# Designing a minibinder against an RNA polymerase sigma factor

The surface in question belongs to an RNA polymerase sigma factor and is made of helices and short loops. Our binder is a helical chain of 75 residues. All structures and binding effects here are model predictions, so experiments might show something different.

Target: MEMEQTFIEKCNHDELDYVIKDYWQDVWNYSFIITKDPHLSDDITQDVFIKVFKNWNSFRKESSIKTWILKITRNTAINYLKSSYFKRISLIGFFSDDKQSLSAEQEFFNQEEMNEVWKVVLKLPKKHREIIILDAKYELSYEEMAETLGVSIGTVKSRLSRARSKVSKLIGEGSSDEQ

Starting binder: MSKPLTKAEKKLISFLEDIAASLLKKAENNPERKEKLEEAAEEIYEIIDEIKTDPNVKAKDVHDEFTEVLIDLDD

Folding the sequences together gives this model.
């Protein structure tokens, strides 16, 4: 009998500390891919792990722990974005992009060995940024991506195809930036 | 791969199609913003395709995605 079957039994109170250590950076990176805002990403990451602790005993192993945490991350990040969109639309939306610092992007890129691809990914629409990180970095199956995103497997496949095509196009344009 | 569409979904698709067409027409007359306007229209057509093909797509998700397109375009 494989020890993977008993993962929940191992994840009593002691195993929660390992979950935080193993997934903290993944949660932060996904939050940053969604929001492009390092301050929101810090806040989202803290909220995610609070939710993980609150719901730990309710986790029924219907998905992997990684997929479960990434779904919580997505739902939390979207809620933060809705508050941010409301402020941008009603008050001062046209100044918010100036506050994204270069150091925040380099913090993300320094963790990633393939910095040039992720620079291009950050230029994509949110739903394409999400599908690429879930596929390329977290290596989720189509079923796991569909669960995380709340869409059909057909939509996962079509978003991946479109996102990869856009990356390919922008990499060609990115190589001309050295002119 | 299309699904049966509700009356509300058909009206929403028609609205999104009108907006995308307007953006493409503006792109023809605005060389400075042409790429941005065309990209926004493409994103709207992707939203339409997902409404037509994915039973899990909800009106709330469409609203959020469309709002994001408008915000990105408005900078």
């Amino acid at each position: 009998m494989e020890m993977e079957q008993t993962f929940i039994e191992k994840c009593n109170h002691d195993e929660l500390d390992y979950v935080i250590k193993d997934y903290w950076q993944d949660v932060w990176n996904y939050s940053f891919i969604i929001t492009k805002d390092p301050h929101l990403s810090d806040d989202i990451t803290q909220d995610v792990f609070i939710k993980v602790f609150k719901n730990w005993n309710s986790f029924r192993k219907e998905s992997s722990i990684k997929t479960w945490i990434l779904k919580i991350t997505r739902n939390t990040a979207i809620n933060y974005l809705k508050s941010s969109y409301f402020k941008r639309i009603s008050l001062i939306g046209f100044f918010s992009d100036d506050k994204q610092s270069l150091s925040a992007e380099q913090e993300f890129f320094n963790q990633e060995e393939m910095n040039e691809v992720w620079k291009v990914v950050l230029k994509l629409p949110k739903k394409h940024r999400e599908i690429i990180i879930l596929d390329a970095k977290y290596e989720l199956s189509y079923e796991e991506m569909a669960e995380t995103l709340g869409v059909s497997i057909g939509t996962v496949k079509s978003r991946l195809s479109r996102a990869r095509s856009k990356v390919s196009k922008l990499i060609g344009e990115g190589s001309s930036d050295e002119q | 791969m299309s699904k049966p569409l509700t009356k509300a979904e058909k009206k929403l698709i028609s609205f999104l199609e009108d907006i995308a067409a307007s953006l493409l027409k503006k792109a023809e007359n605005n060389p400075e913003r042409k790429e941005k306007l065309e990209e926004a229209a493409e994103e709207i057509y992707e939203i339409i395709d997902e409404i037509k093909t994915d039973p899990n797509v909800k009106a709330k998700d469409v609203h959020d995605e469309f709002t994001e397109v408008l915000i990105d375009l408005d900078d």

Every edit is made in the binder, on the current lead, which is initially the starting sequence.

## 1. E50T

Q: Does E50T, in helix 2, make a better or a worse binder?

A: A worse one, by prediction. Threonine is shorter and uncharged, but neither design docks convincingly, so contacts cannot explain the result.

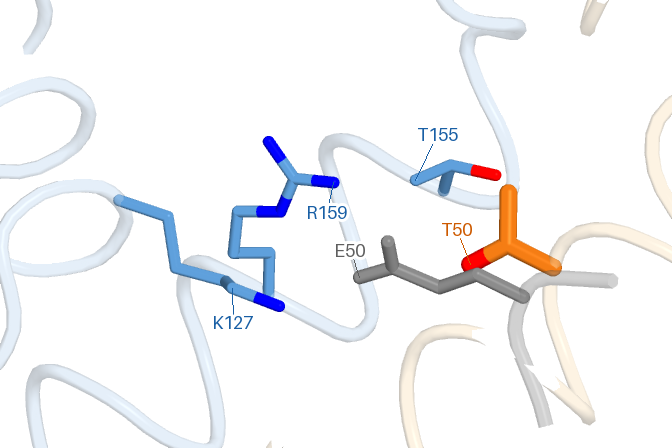
E50T beside target Lys127, Thr155 and Arg159, with the old side chain gray, the new one orange and target residues blue. Each close-up shows one of several predicted models, with close polar atoms joined by dashes; the text follows the consensus of the predictions, so the two can differ.

## 2. E50Q and I71T

Q: Do E50Q and, in helix 3, I71T weaken predicted binding?

A: Yes, the model says they do. One removes a charge and the other shrinks a nonpolar side chain. With no reliable pose, we cannot divide the blame.

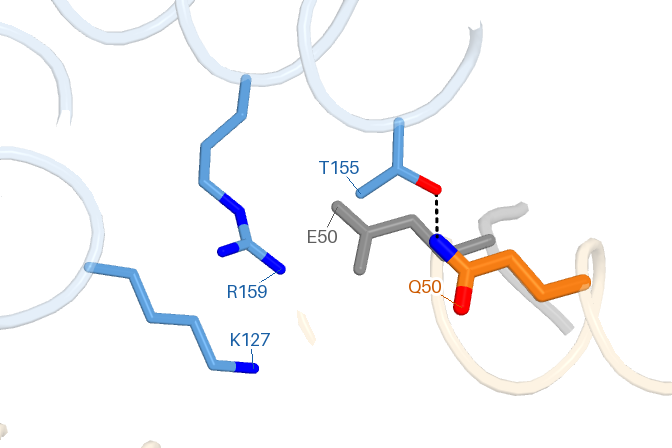
E50Q near target Lys127, Thr155 and Arg159.

## 3. E50D

Q: Does E50D favour or disfavour binding?

A: It disfavours predicted binding. Aspartate keeps the charge on a shorter arm, though the placement remains too uncertain to interpret.

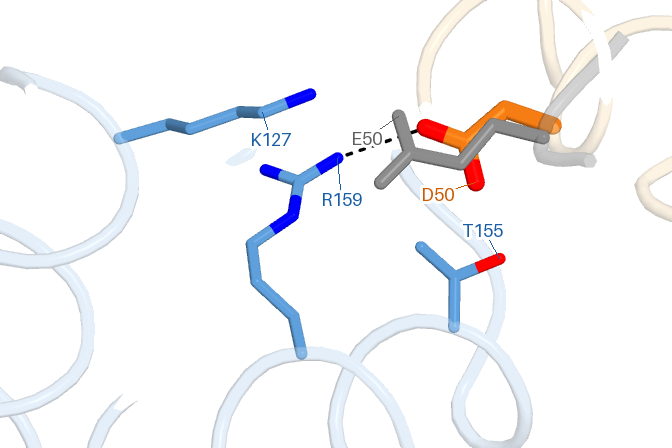
E50D near target Lys127, Thr155 and Arg159.

## 4. D64L

Q: What's the verdict on D64L, in helix 3?

A: Very favourable: predicted binding improves greatly. A well-defined complex appears, with the leucine against target Ile78, Lys82 and Tyr85. Their hydrocarbon surfaces probably suit leucine better than a carboxylate, which is costly to bury. This mutant becomes the current lead.

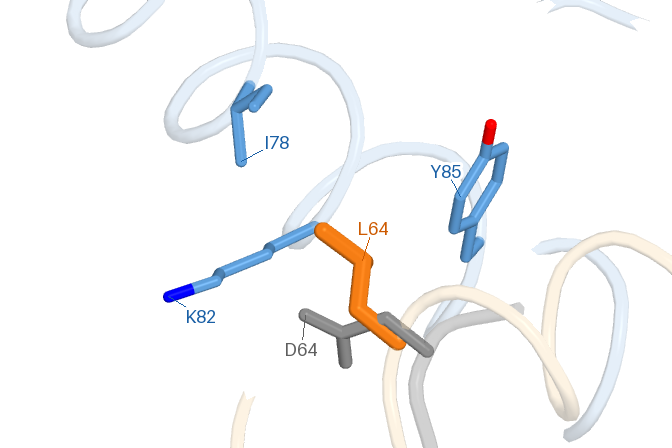
D64L with target Ile78, Lys82 and Tyr85.

## 5. E43I and E46Y

Q: Is the mutant with E43I and E46Y, both in helix 2, expected to bind less well than the current lead?

A: Yes, far weaker binding is predicted, and the pose becomes uncertain. In the current lead, Glu43 touches target Pro125, while Glu46 hydrogen-bonds to target His128 and forms a salt bridge with Arg162. Losing that bridge may matter, but the edits are not tested separately.

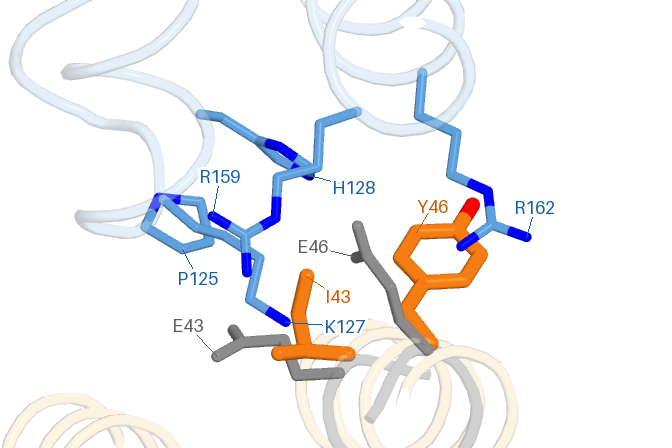
E43I and E46Y near target Pro125, His128 and Arg162.

## 6. E43Y and D61E

Q: Do E43Y and, in helix 3, D61E make a better or a worse binder?

A: A better one, by prediction. Tyr43 extends the old contact with target Pro125 to Lys127 and His128, and hydrogen-bonds to the Lys127 backbone. Asp61 had no steady partner, whereas the longer Glu61 pairs with target Arg74 and touches Ile78.

The pose also shifts: binder Glu46 gains a salt bridge to target Lys127, and binder Glu65 loses its bridges to Lys127 and Arg159. Neither edit earns sole credit, and both enter the current lead.

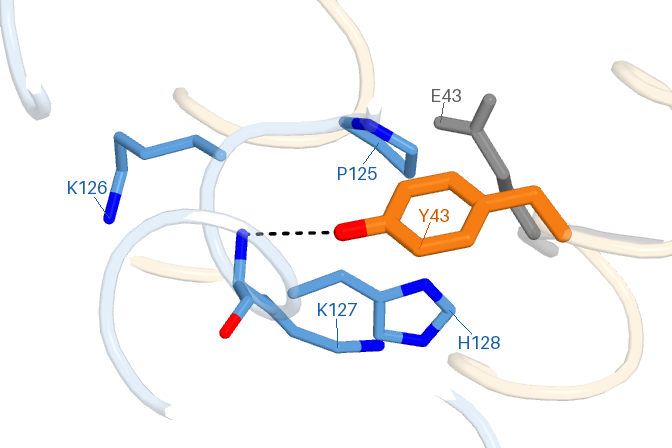
E43Y with target Pro125, Lys127 and His128.

## 7. T67R

Q: Does T67R, in helix 3, weaken predicted binding?

A: Yes, sharply, in the model. Thr67 rests on target Tyr85, while the mutant has no dependable placement. A long, positive side chain may not fit this close contact.

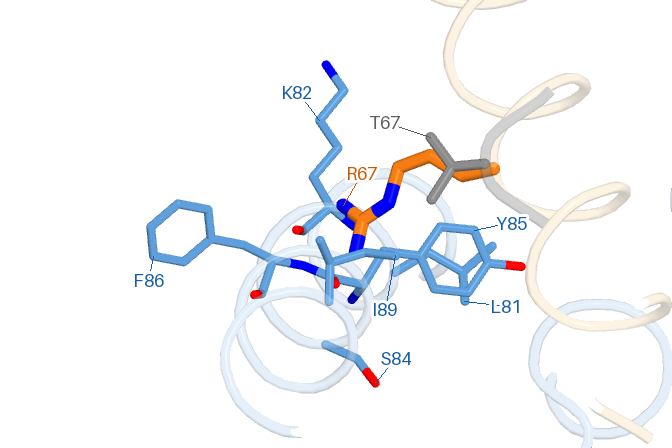
T67R laid onto the earlier pose, near target Tyr85 and Ile89.

## 8. K26L and E65Q

Q: Do K26L in helix 1 and E65Q in helix 3 favour or disfavour binding?

A: They strongly disfavour predicted binding, leaving the docking unresolved. Lys26 has no steady target contact, but Glu65 pairs with target Lys126 and hydrogen-bonds to the Lys127 backbone. Neutralising it is a plausible cause, although K26L could contribute.

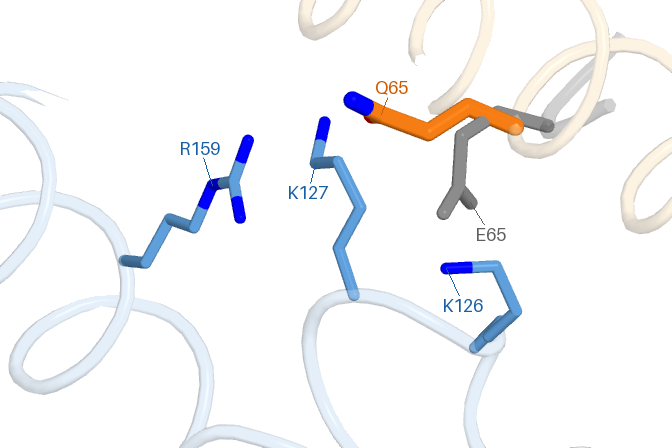
E65Q laid onto the earlier pose, near target Lys126 and Lys127.

## 9. N56I

Q: What's the verdict on N56I, in the loop after helix 2?

A: Unfavourable, with much weaker predicted binding and no settled pose. Asn56 touches target Val151, which ought to suit isoleucine, so contacts do not explain this. Perhaps the loop cannot accommodate a side chain that branches near the backbone.

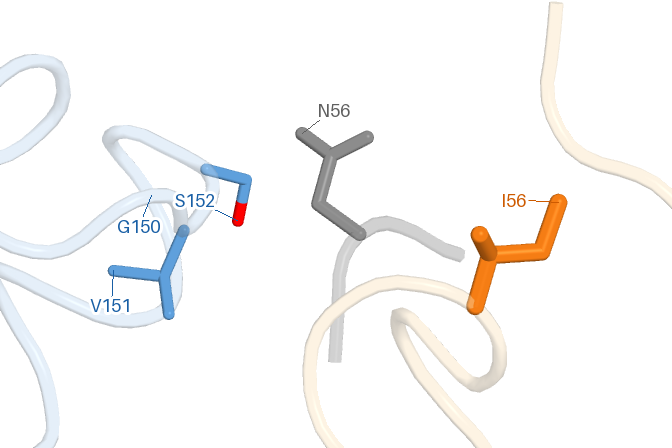
N56I laid onto the earlier pose, near target Gly150, Val151 and Ser152.

## 10. E68R

Q: Is the mutant with E68R, in helix 3, expected to bind less well than the current lead?

A: Yes, it is predicted to bind far less well, with no clear docking. Glu68 touches target Tyr85, hydrogen-bonds to the Lys126 backbone and pairs with Arg129. Reversing its charge probably turns attraction into repulsion.

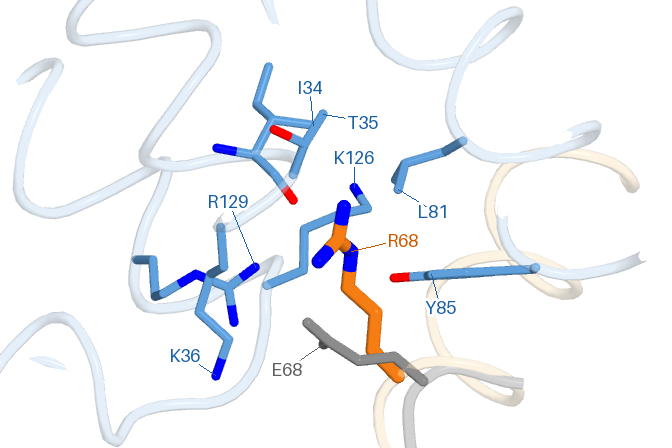
E68R laid onto the earlier pose, near target Tyr85, Lys126 and Arg129.

## 11. R33E and E50D

Q: Do the loop edit R33E and E50D make a better or a worse binder?

A: A much worse one, by prediction, and its position is uncertain. Arg33 has no steady target partner, whereas Glu50 bridges target Lys127 and Arg159 and touches Thr155. Aspartate may fall short, consistent with mutant 3, but R33E's share is unknown.

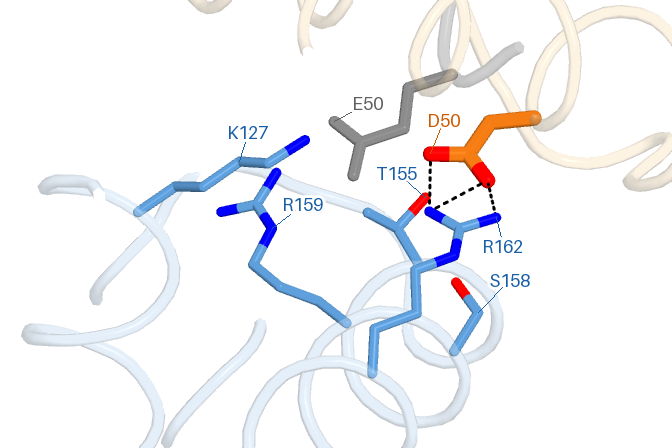
E50D near target Lys127, Thr155 and Arg159.

## 12. D74S

Q: Does D74S, in the binder's tail, weaken predicted binding?

A: No, predicted binding looks essentially unaffected. Serine gives up the aspartate's contact with target Ile92, suggesting that it contributes little. The current lead keeps Asp74.

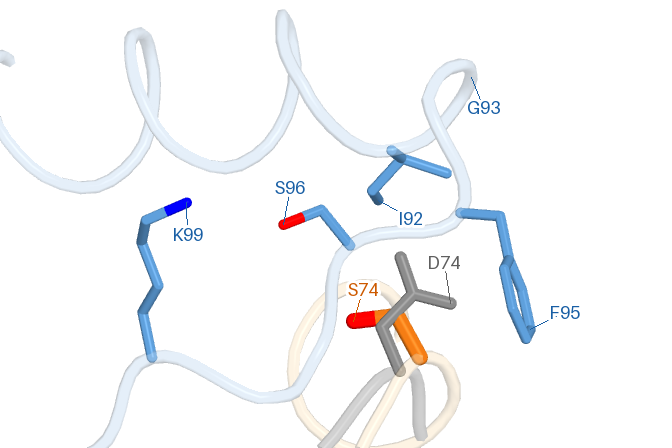
D74S near target Ile92.

## 13. I71E

Q: Does I71E favour or disfavour binding?

A: It heavily disfavours predicted binding, and no trustworthy pose remains. Ile71 lies against target Tyr85 and Arg88. Although that arginine might welcome an acid, nonpolar packing seems to matter more.

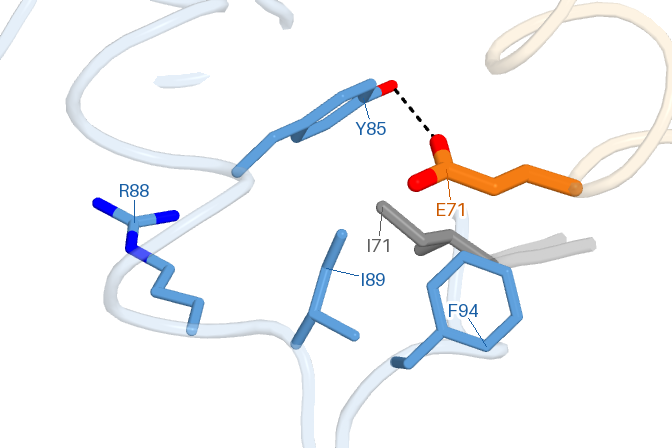
I71E near target Tyr85, Arg88 and Ile89.

## 14. E39S and E68L

Q: What's the verdict on E39S, in helix 2, with E68L?

A: Unfavourable, with weaker predicted binding. Position 39 goes from no steady contact to grazing target Lys166, with which binder Glu42 now pairs. Leu68 still touches target Lys126 but loses the hydrogen bond, the Arg129 bridge and the Tyr85 contact. Binder Leu64 also leaves that tyrosine. The losses at 68 are the likelier cause, though the edits come together.

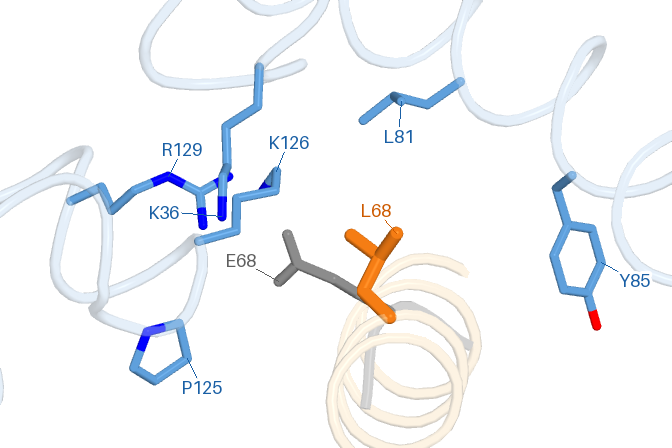
E68L with target Tyr85, Lys126 and Arg129.

## 15. N56H and L64W

Q: Is the mutant with N56H and L64W expected to bind less well than the current lead?

A: Yes, weaker binding is predicted. His56 keeps the contact with target Val151, but Trp64 retains only Lys82 of leucine's target partners. The pose shifts, and binder Glu61 loses its bridge to target Arg74. Tryptophan may be too bulky, though histidine could play a part.

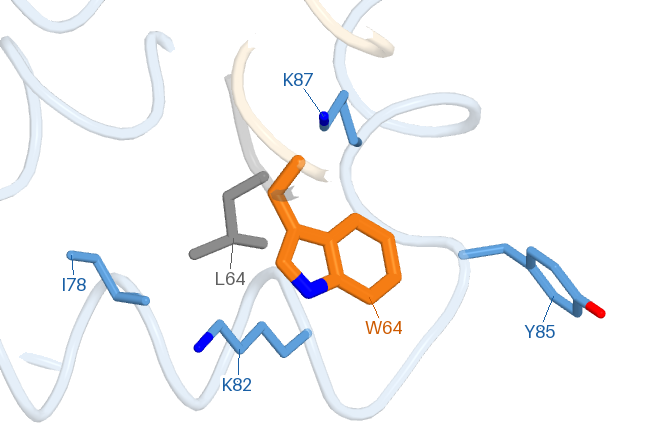
L64W with target Ile78, Lys82 and Tyr85.

## 16. E61V

Q: Does E61V make a better or a worse binder?

A: A far worse one, by prediction, with no assured placement. Valine cannot reproduce the salt bridge to target Arg74 and may be too short to reach Ile78.

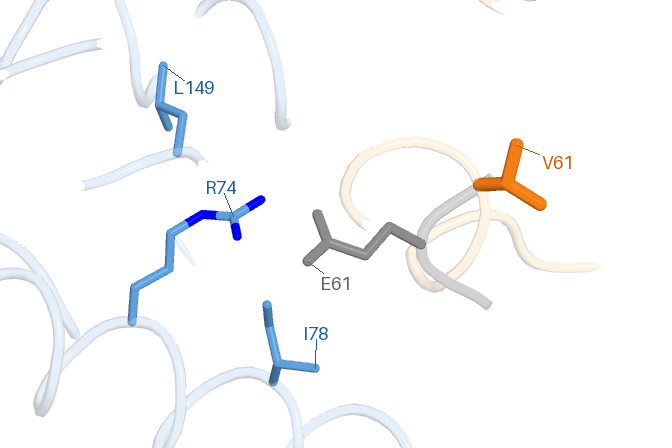
E61V laid onto the earlier pose, near target Arg74 and Ile78.

## 17. E50Q

Q: Does E50Q on its own weaken predicted binding?

A: Yes, greatly, in the model, and the docking becomes doubtful. Glutamine has glutamate's length but cannot form its salt bridges to target Lys127 and Arg159. Alongside threonine and aspartate, this suggests that position 50 needs both charge and reach.

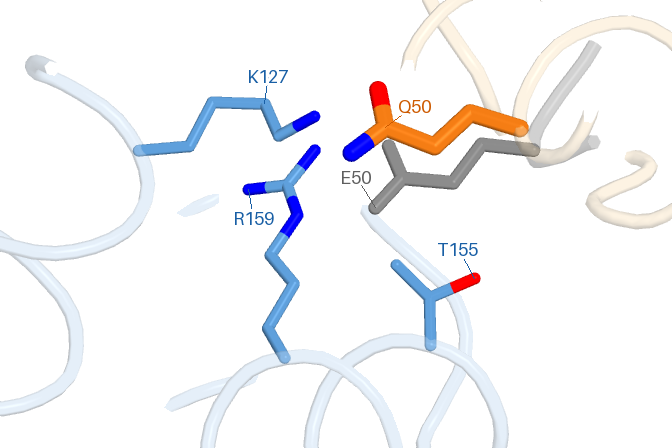
E50Q laid onto the earlier pose, near target Lys127, Thr155 and Arg159.

## 18. E65D

Q: Does E65D favour or disfavour binding?

A: It favours predicted binding. Glu65 pairs with target Lys126 but sits near the like charge of target Glu130. The shorter Asp65 avoids that neighbour and bridges both Lys126 and Lys127. This apparently outweighs losing its backbone hydrogen bond to Lys127 and binder Glu46's bridge to that lysine. The edit is kept.

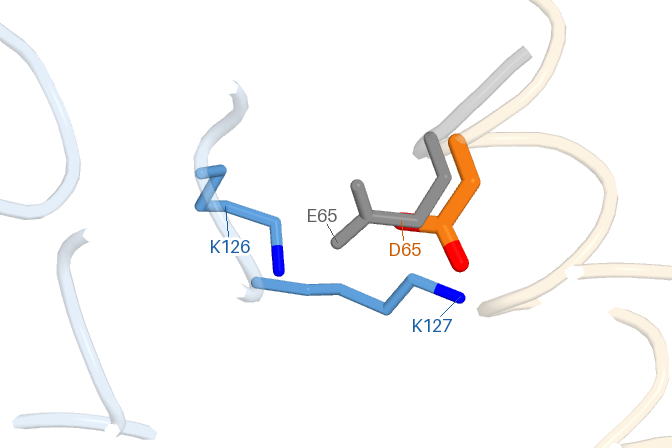
E65D with target Lys126 and Lys127.

## What this target wants

The best design carries E43Y, D61E, D64L and E65D, and is predicted to bind far better than the start, in a well-defined pose.

Final binder: MSKPLTKAEKKLISFLEDIAASLLKKAENNPERKEKLEEAAEYIYEIIDEIKTDPNVKAKEVHLDFTEVLIDLDD

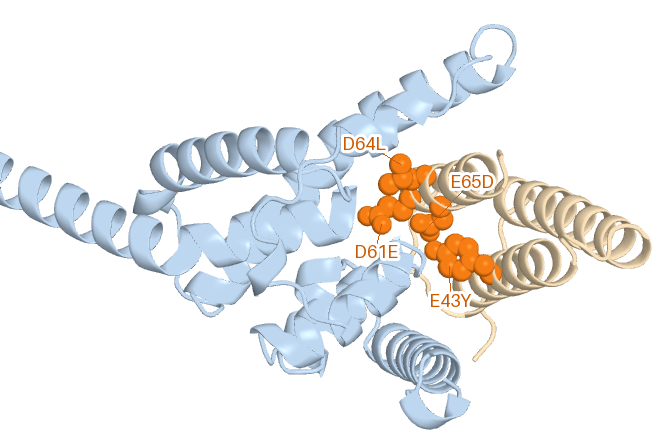
The final complex, with the target pale blue, the binder pale orange and the changed side chains as orange spheres.

The predictions favour close packing around target Tyr85. Binder Leu64, the edit that first yields a clear pose, works there alongside compact Thr67 and nonpolar Ile71. Binder Tyr43 covers a second patch, from target Pro125 to His128.

They also favour acids of suitable length facing the target's positive charges: glutamate at binder position 50 for Lys127 and Arg159, at 61 for Arg74 and at 68 for Arg129, with aspartate at 65 for Lys126 and Lys127. Binder Glu46 and Asp49 pair with target Arg162, though neither is tested alone.

The predictions argue against neutralising or reversing these acids, shortening Glu50, introducing charge at 64, 67 or 71, placing isoleucine at 56 and, less certainly, enlarging Leu64.